Side-chain swaps in a minibinder against a mycobacterial fibronectin type III-like domain

The starting design is an 85-residue minibinder that lays its first strand alongside a strand of its target, a fibronectin type III-like domain protein from Mycobacterium. All structures and changes in binding described here come from computation, not experiment.

Target sequence: MTGGDTVTASFSVVNTGDRYGSDIAQLYLTTVPGAQRLRLLGFQRVDLEPGQVVRVSIAADPRLLGGYDGRAGCWRITAGRYAVAVGASAVALTLAAEVELAGRAFGR

Starting design: NNYRNGRRFVMALNPQLGTIGIAEIGPDGTVIGSVRRVIRNREEFEEFLEEVREEFEDLSEEEFEIIKEVLEELFEELEEALASQ

Computed backbone of the complex, before any changes:
């Protein structure tokens, strides 16, 4: 995971079983500075043969990390600690990770 | 019939916090088990591997070797990140 201009999560999915499997890997934003949140940042379908390892990389749209500041007329990411997690759904998340973002305003 | 159900694991490195984690995902998408550690050196990585073995005791040696290989790659990535500081 990186915390530069946006959050990018990389993780590996492996099928150790003897059957083909498919899944949708989902990345969620779970904490913003000062608050809890639950927002889908991205997803990727993975199809796994037995023994197969697939590397997934999901980069969040930076607008999803913050919001639109109507008074300033721009998008804003508040500086601070953010948290993300991965899973197959919003109610089954794991591997939570924190990332420190510097904050920025960006526009239209 | 010798068929096994598929078992799926998600593994990730957080290079900013120095953590490596693994979780098993069940057929309905739920998390069956997980282990996550802050890892600063090889000794801590070996301790992490022992925790993984204990959490997922029912893995065959072949299954664990597949997982271990991926976790080793993540640890090598972490070592490279630490060395560049």
């Amino acid at each position: 995971m990186t915390g530069g201009d946006t959050v990018t999560a990389s993780f590996s999915v492996v099928n150790t079983g003897d059957r083909y499997g498919s899944d949708i890997a989902q990345l969620y934003l779970t904490t913003v500075p000062g608050a809890q949140r639950l927002r889908l940042l991205g997803f990727q379908r993975v199809d796994l043969e037995p023994g197969q390892v697939v590397r997934v990389s999901i980069a969040a749209d930076p607008r999803l990390l913050g919001g639109y500041d109507g008074r300033a007329g721009c998008w804003r990411i508040t500086a601070g600690r953010y948290a993300v997690a991965v899973g197959a759904s919003a109610v089954a998340l794991t591997l939570a990770a924190e990332v420190e973002l510097a904050g920025r305003a960006f526009g239209r | 019939n010798n068929y096994r159900n598929g078992r799926r694991f998600v593994m990730a490195l957080n290079p900013q916090l120095g953590t490596i984690g693994i979780a098993e995902i069940g057929p309905d998408g739920t998390v069956i088990g997980s282990v996550r550690r802050v890892i600063r050196n090889r000794e801590e990585f070996e301790e992490f591997l022992e925790e993984v073995r204990e959490e997922f005791e029912d893995l065959s040696e072949e299954e664990f070797e597949i997982i271990k290989e991926v976790l080793e790659e993540l640890f090598e990535e972490l070592e490279e990140a630490l060395a560049s500081q």

Binder residues R7, F9 and M11 form backbone hydrogen bonds with target T16, V14 and S12, respectively. Binder V10 and A12 rest against target F11, while binder R8 makes a salt bridge with target D23. The binder's second helix reaches target T16, V53 and R55, and binder A23, V31 and R36 meet the target around T94 and A96. Each mutant is made from the running best, initially this design, and every swap names a binder residue.

1. Problem: What does F9Y do in the first strand? Solution: The mutant ranks about level with the running best and is not kept. Tyrosine preserves the backbone pairing with target V14 and the contact with target T16, and its added hydroxyl appears to contribute little.

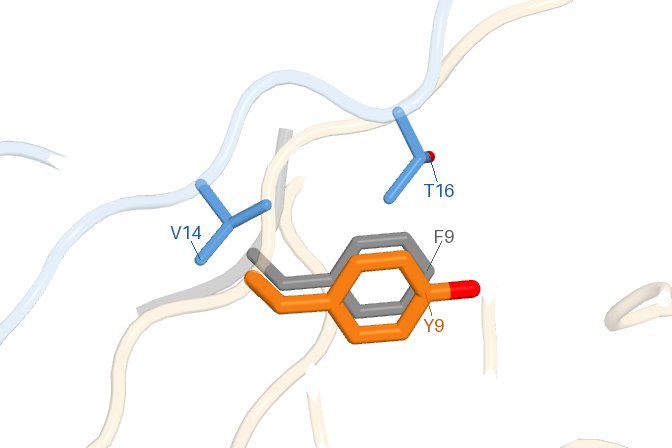
F9Y is shown beside target V14 and T16, with the old side chain gray, the new one orange and target residues blue. Dashes in these pictures mark polar contacts in a single prediction; the discussion ignores those that don't recur across predictions.

2. Problem: How do M11N, Q16H and R36Y fare together? Solution: They are predicted to impair binding. Binder M11 lay against target V14, Q16 in a loop grazed the target's chain ends, and R36 hydrogen-bonded to the backbone of target A96. The mutant cannot be placed reliably, so the loss of methionine's nonpolar contact is only one possible cause.

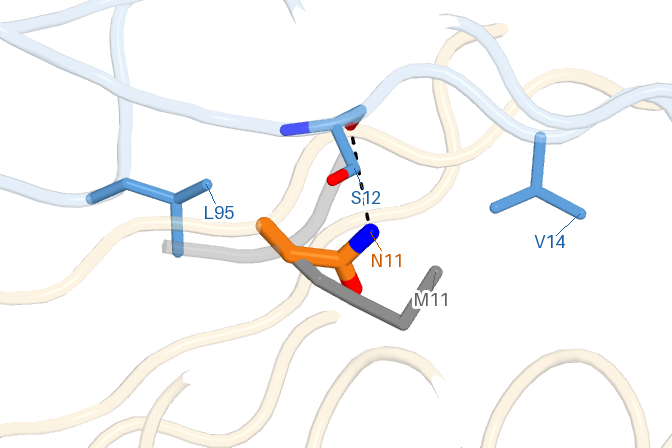
M11N is shown with target S12, V14 and L95.

3. Problem: What follows from R4Y in a loop? Solution: Predicted affinity is essentially unchanged, and R4 stays. Arginine had no lasting partner, whereas tyrosine settles against target G21, S22 and D23. Added contact does not necessarily bring an advantage.

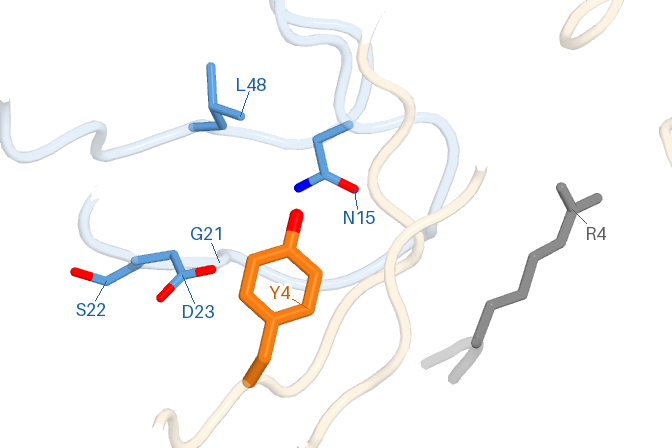
R4Y appears near target G21, S22 and D23, with the old binder laid onto the new pose.

4. Problem: Where do R4K, I66S and E77K leave the design? Solution: It ranks lower, with no dependable pose. Binder R4 was largely free, but in the second helix I66 brushed target V14, G51 and V53, and E77 formed a salt bridge with target R55. Lysine facing that arginine may be repelled, though the charge reversal is not tested alone.

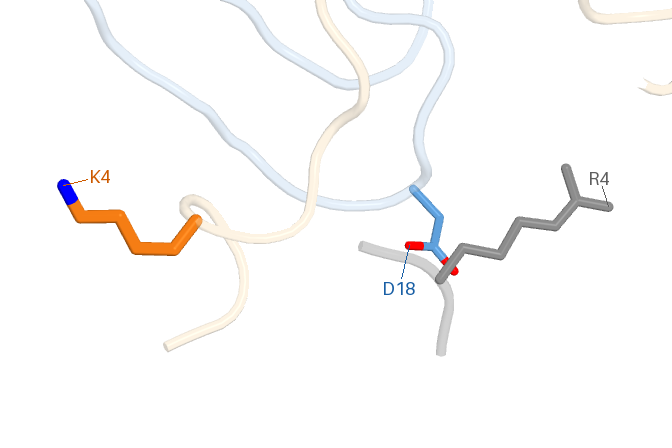
R4K appears near target D18, with the mutant laid onto the earlier design's pose.

5. Problem: What happens with A12V in the first strand? Solution: The calculation disfavors it. Alanine's methyl group sat against target F11, and with valine the binding position becomes uncertain. A branched side chain may be too bulky this close to the paired strands.

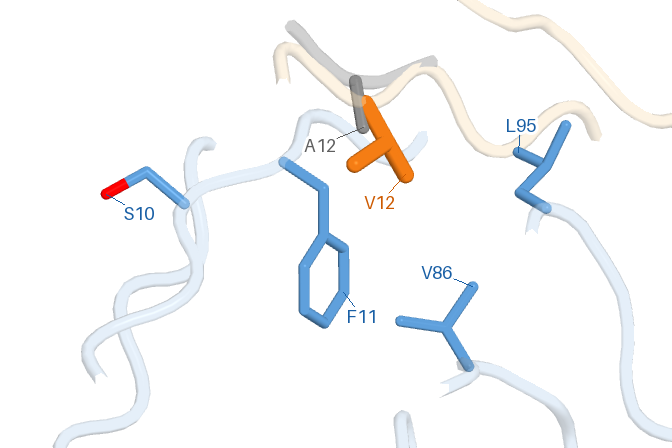
A12V is shown among target S10, F11, V86 and L95.

6. Problem: What about A12M with Q16N and R36A? Solution: Predicted affinity decreases, and no trustworthy complex emerges. Methionine could crowd target F11, as valine may have done. However, R36A also removes the side chain that bonded to target A96, and Q16N alters a faint loop contact, so the cause is unresolved.

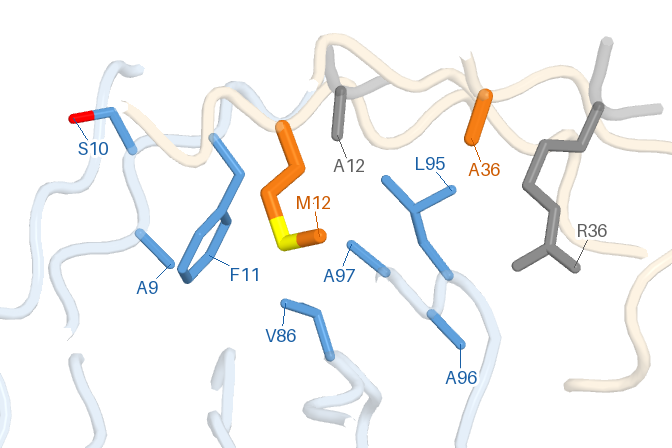
A12M and R36A are shown with target F11, V86, L95 and A96.

7. Problem: How does S34T in the third strand compare? Solution: The calculation has no real preference, so S34 remains. Serine only skimmed target T94, while threonine hydrogen-bonds to it. Such a bond may gain little if it merely replaces one to water.

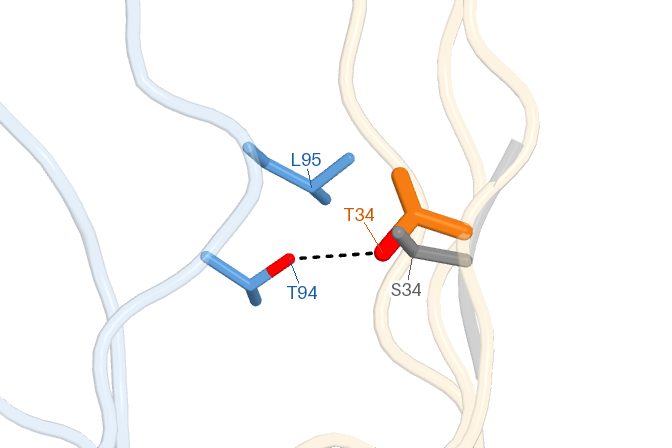
S34T is shown beside target T94 and L95.

8. Problem: What comes of combining Y3F, R8Y and A23G? Solution: The ranking hardly moves, and none is adopted. Binder position 3 trades a glancing contact with target R19 for a firmer one with target D23. Binder position 8 loses its salt bridge, but the tyrosine bonds to the backbone of target G21 and S22 and leans on target G21 and L48. Glycine at binder position 23 gives up most of the contact with target T94. Gains and losses may cancel.

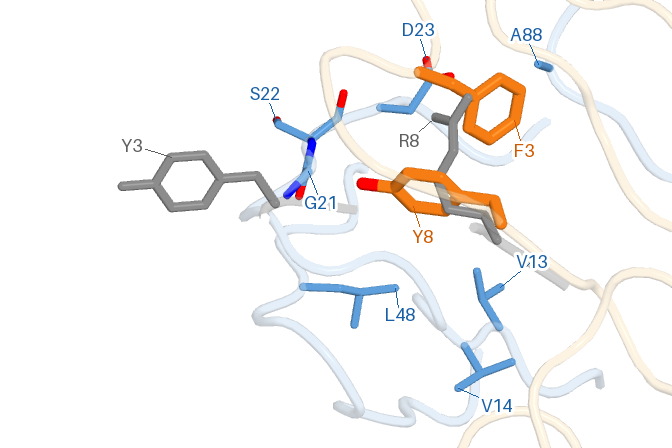
R8Y and Y3F are shown with target G21, S22, D23 and L48.

9. Problem: How do R4H, M11Q and E63P affect the design? Solution: The mutant is inferior by the score, and its placement is unclear. Binder R4 had no steady partner, while M11 met target V14 and E63 met target T16. Glutamine may suit the valine less well than methionine does, or proline may distort the binder's second helix.

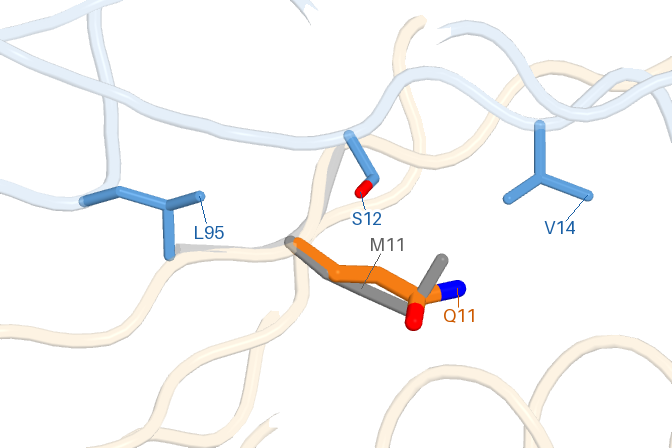
M11Q is shown with target S12, V14 and L95.

10. Problem: What is the effect of R36K in the third strand? Solution: Predicted binding stays much the same, and R36 is retained. Lysine, also a long, positively charged donor, keeps the hydrogen bond to the backbone of target A96. Binder Q16 gains one to the backbone of target E100, without evident benefit.

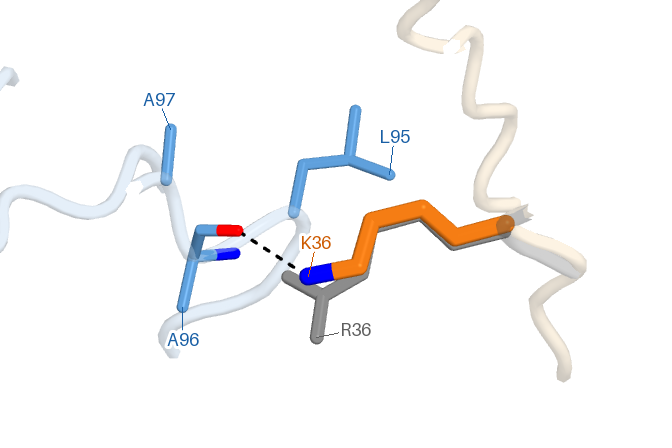
R36K is shown beside target L95, A96 and A97.

11. Problem: How does a mutant with N5A, R7L and M11S rank? Solution: It ranks lower and lacks a reliable pose. Binder N5 lightly touched target D18 and R19, while R7 and M11 paired with the target strand. Those backbone bonds do not require a particular side chain, but serine would probably lose methionine's reach to target V14. A polar residue at binder position 11 again accompanies a loss, though never in isolation.

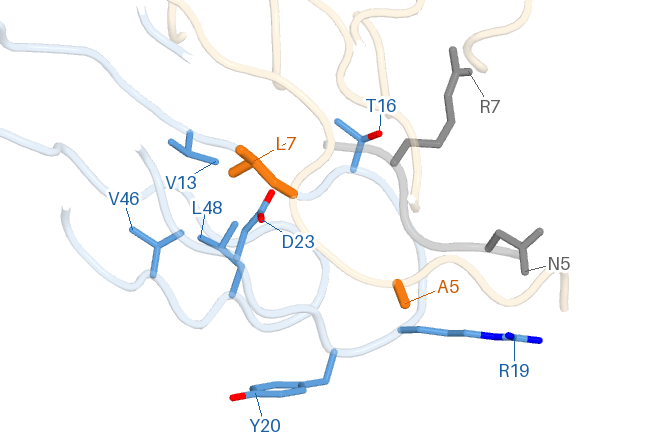
R7L and N5A appear near target T16, R19 and Y20, with the mutant laid onto the earlier design's pose.

12. Problem: What does I22K do in the second strand? Solution: It is predicted to impair binding. Isoleucine made only marginal contact with target L95, and the mutant has no well-defined pose, so contacts explain little. Lysine may bring charge into a nonpolar region of the binder's fold or the interface.

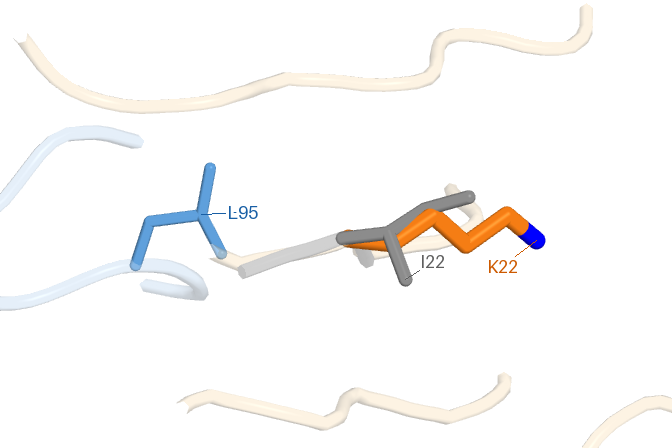
I22K is shown near target L95.

13. Problem: How does L17M in a loop fare? Solution: It roughly ties with the running best, which is still the starting design. Neither side chain engages the target consistently. The bond from binder Q16 to the backbone of target E100 reappears, again with no apparent reward.

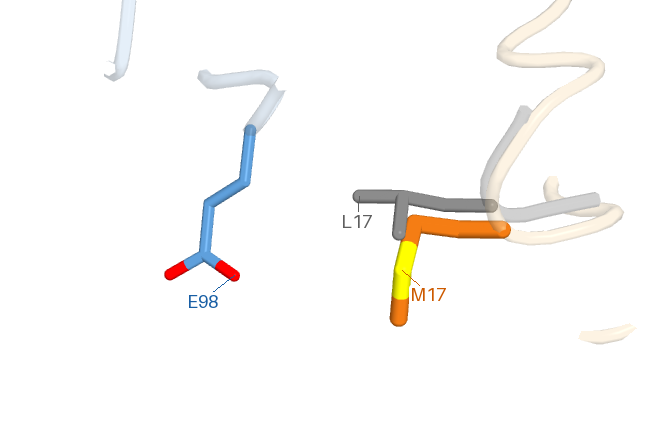
L17M is shown near target E98.

14. Problem: What follows from F9W in the first strand? Solution: Predicted affinity increases, and this mutant becomes the running best. Tryptophan keeps the backbone pairing with target V14 and the contact with target T16, and now also presses against the valine and hydrogen-bonds to the threonine. Binder I66 gains contact with target T16 too. Since tyrosine made no difference, the larger indole and the placement of its NH probably suit this patch.

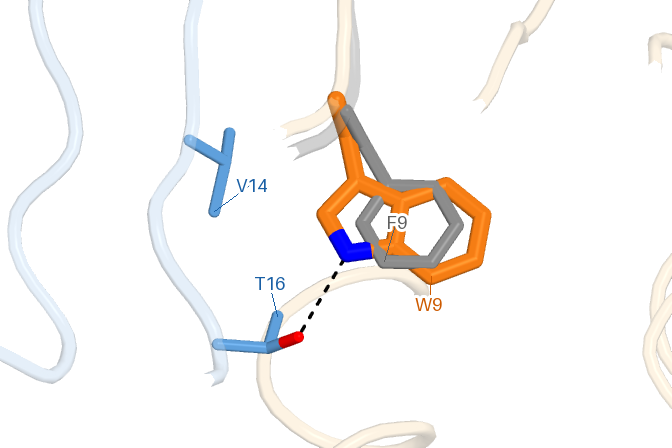
F9W is shown beside target V14 and T16.

15. Problem: With W9 in place, what does Y3S do in a loop? Solution: The calculation favors it, and it is carried forward. Tyrosine only grazed target R19, whereas serine hydrogen-bonds to it through the binder's backbone, and binder N5 comes to rest on target G21. The smaller residue may let the loop approach in a way that the aromatic rings do not.

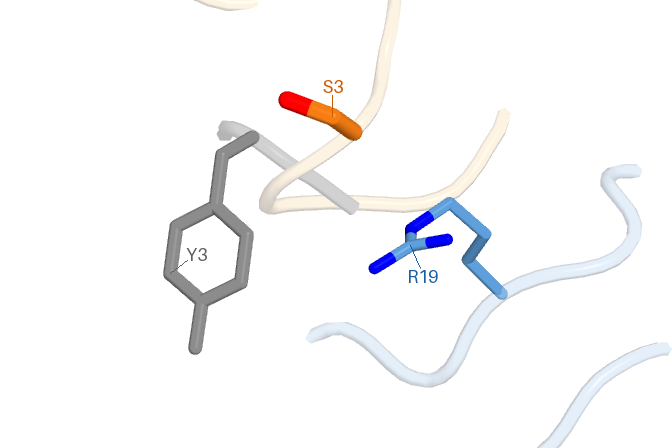
Y3S is shown beside target R19.

16. Problem: What happens when N14V, L17S and I22V are added? Solution: The mutant ranks far higher and becomes the running best. In the first strand, binder N14 scarcely reached target A97 and E98, but valine there nestles against target V84 and A97. Binder S17 brushes target A97 through V99, where leucine had no steady contact, and V22 keeps a faint touch on target L95. The pose shifts: binder R7 and L13 gain backbone pairing with target G17 and S10, and binder Q16 bonds to the backbone of target T6. Binder N5 loses its contacts with target G21 and S22, and binder R7 its bond to target N15. A better nonpolar fit and longer strand pairing plausibly explain the gain, but no single swap can take the credit.

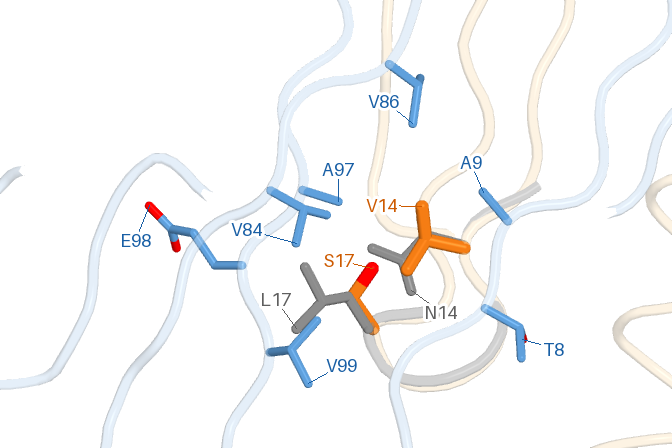
N14V and L17S appear near target V84, A97, E98 and V99, with the old binder laid onto the new pose.

The overall best design carries Y3S, F9W, N14V, L17S and I22V. It ranks far above the start, and its interface is predicted with confidence.

Final design: NNSRNGRRWVMALVPQSGTIGVAEIGPDGTVIGSVRRVIRNREEFEEFLEEVREEFEDLSEEEFEIIKEVLEELFEELEEALASQ

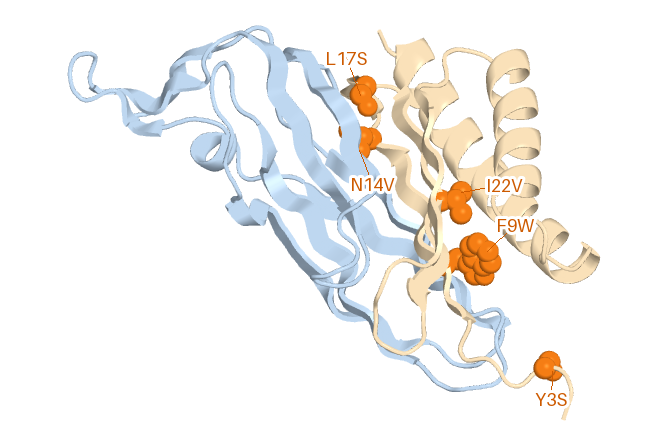
The whole final complex is shown with the target pale blue, the binder pale orange and the side chains that differ from the start as orange spheres.

Against this target, the predictions favor a binder strand whose positions 7, 9, 11 and 13 pair with the target backbone from S10 to G17. On one face of that strand, they favor tryptophan at 9 and retain methionine at 11, which together cover target V14 and T16. On the other, compact nonpolar residues (binder V10, A12 and V14) meet target F11, V13, V84, V86, A88 and A97.

Around this strand, binder R8 makes a salt bridge with target D23, though tyrosine is tolerated there in one combination. A long donor at binder position 36, arginine or lysine, reaches the backbone of target A96. In the final helix, binder E63 and V70 touch target T16 and V53, binder E73 now supplies the salt bridge to target R55, and binder E77 bonds to target S10. A small serine at binder position 3 is preferred to tyrosine.

The predictions argue against valine at binder position 12, probably against larger residues there too, and against lysine at 22. Less certainly, because these swaps come only in combinations, they disfavor polar residues at 11, proline at 63 and a positive charge at 77.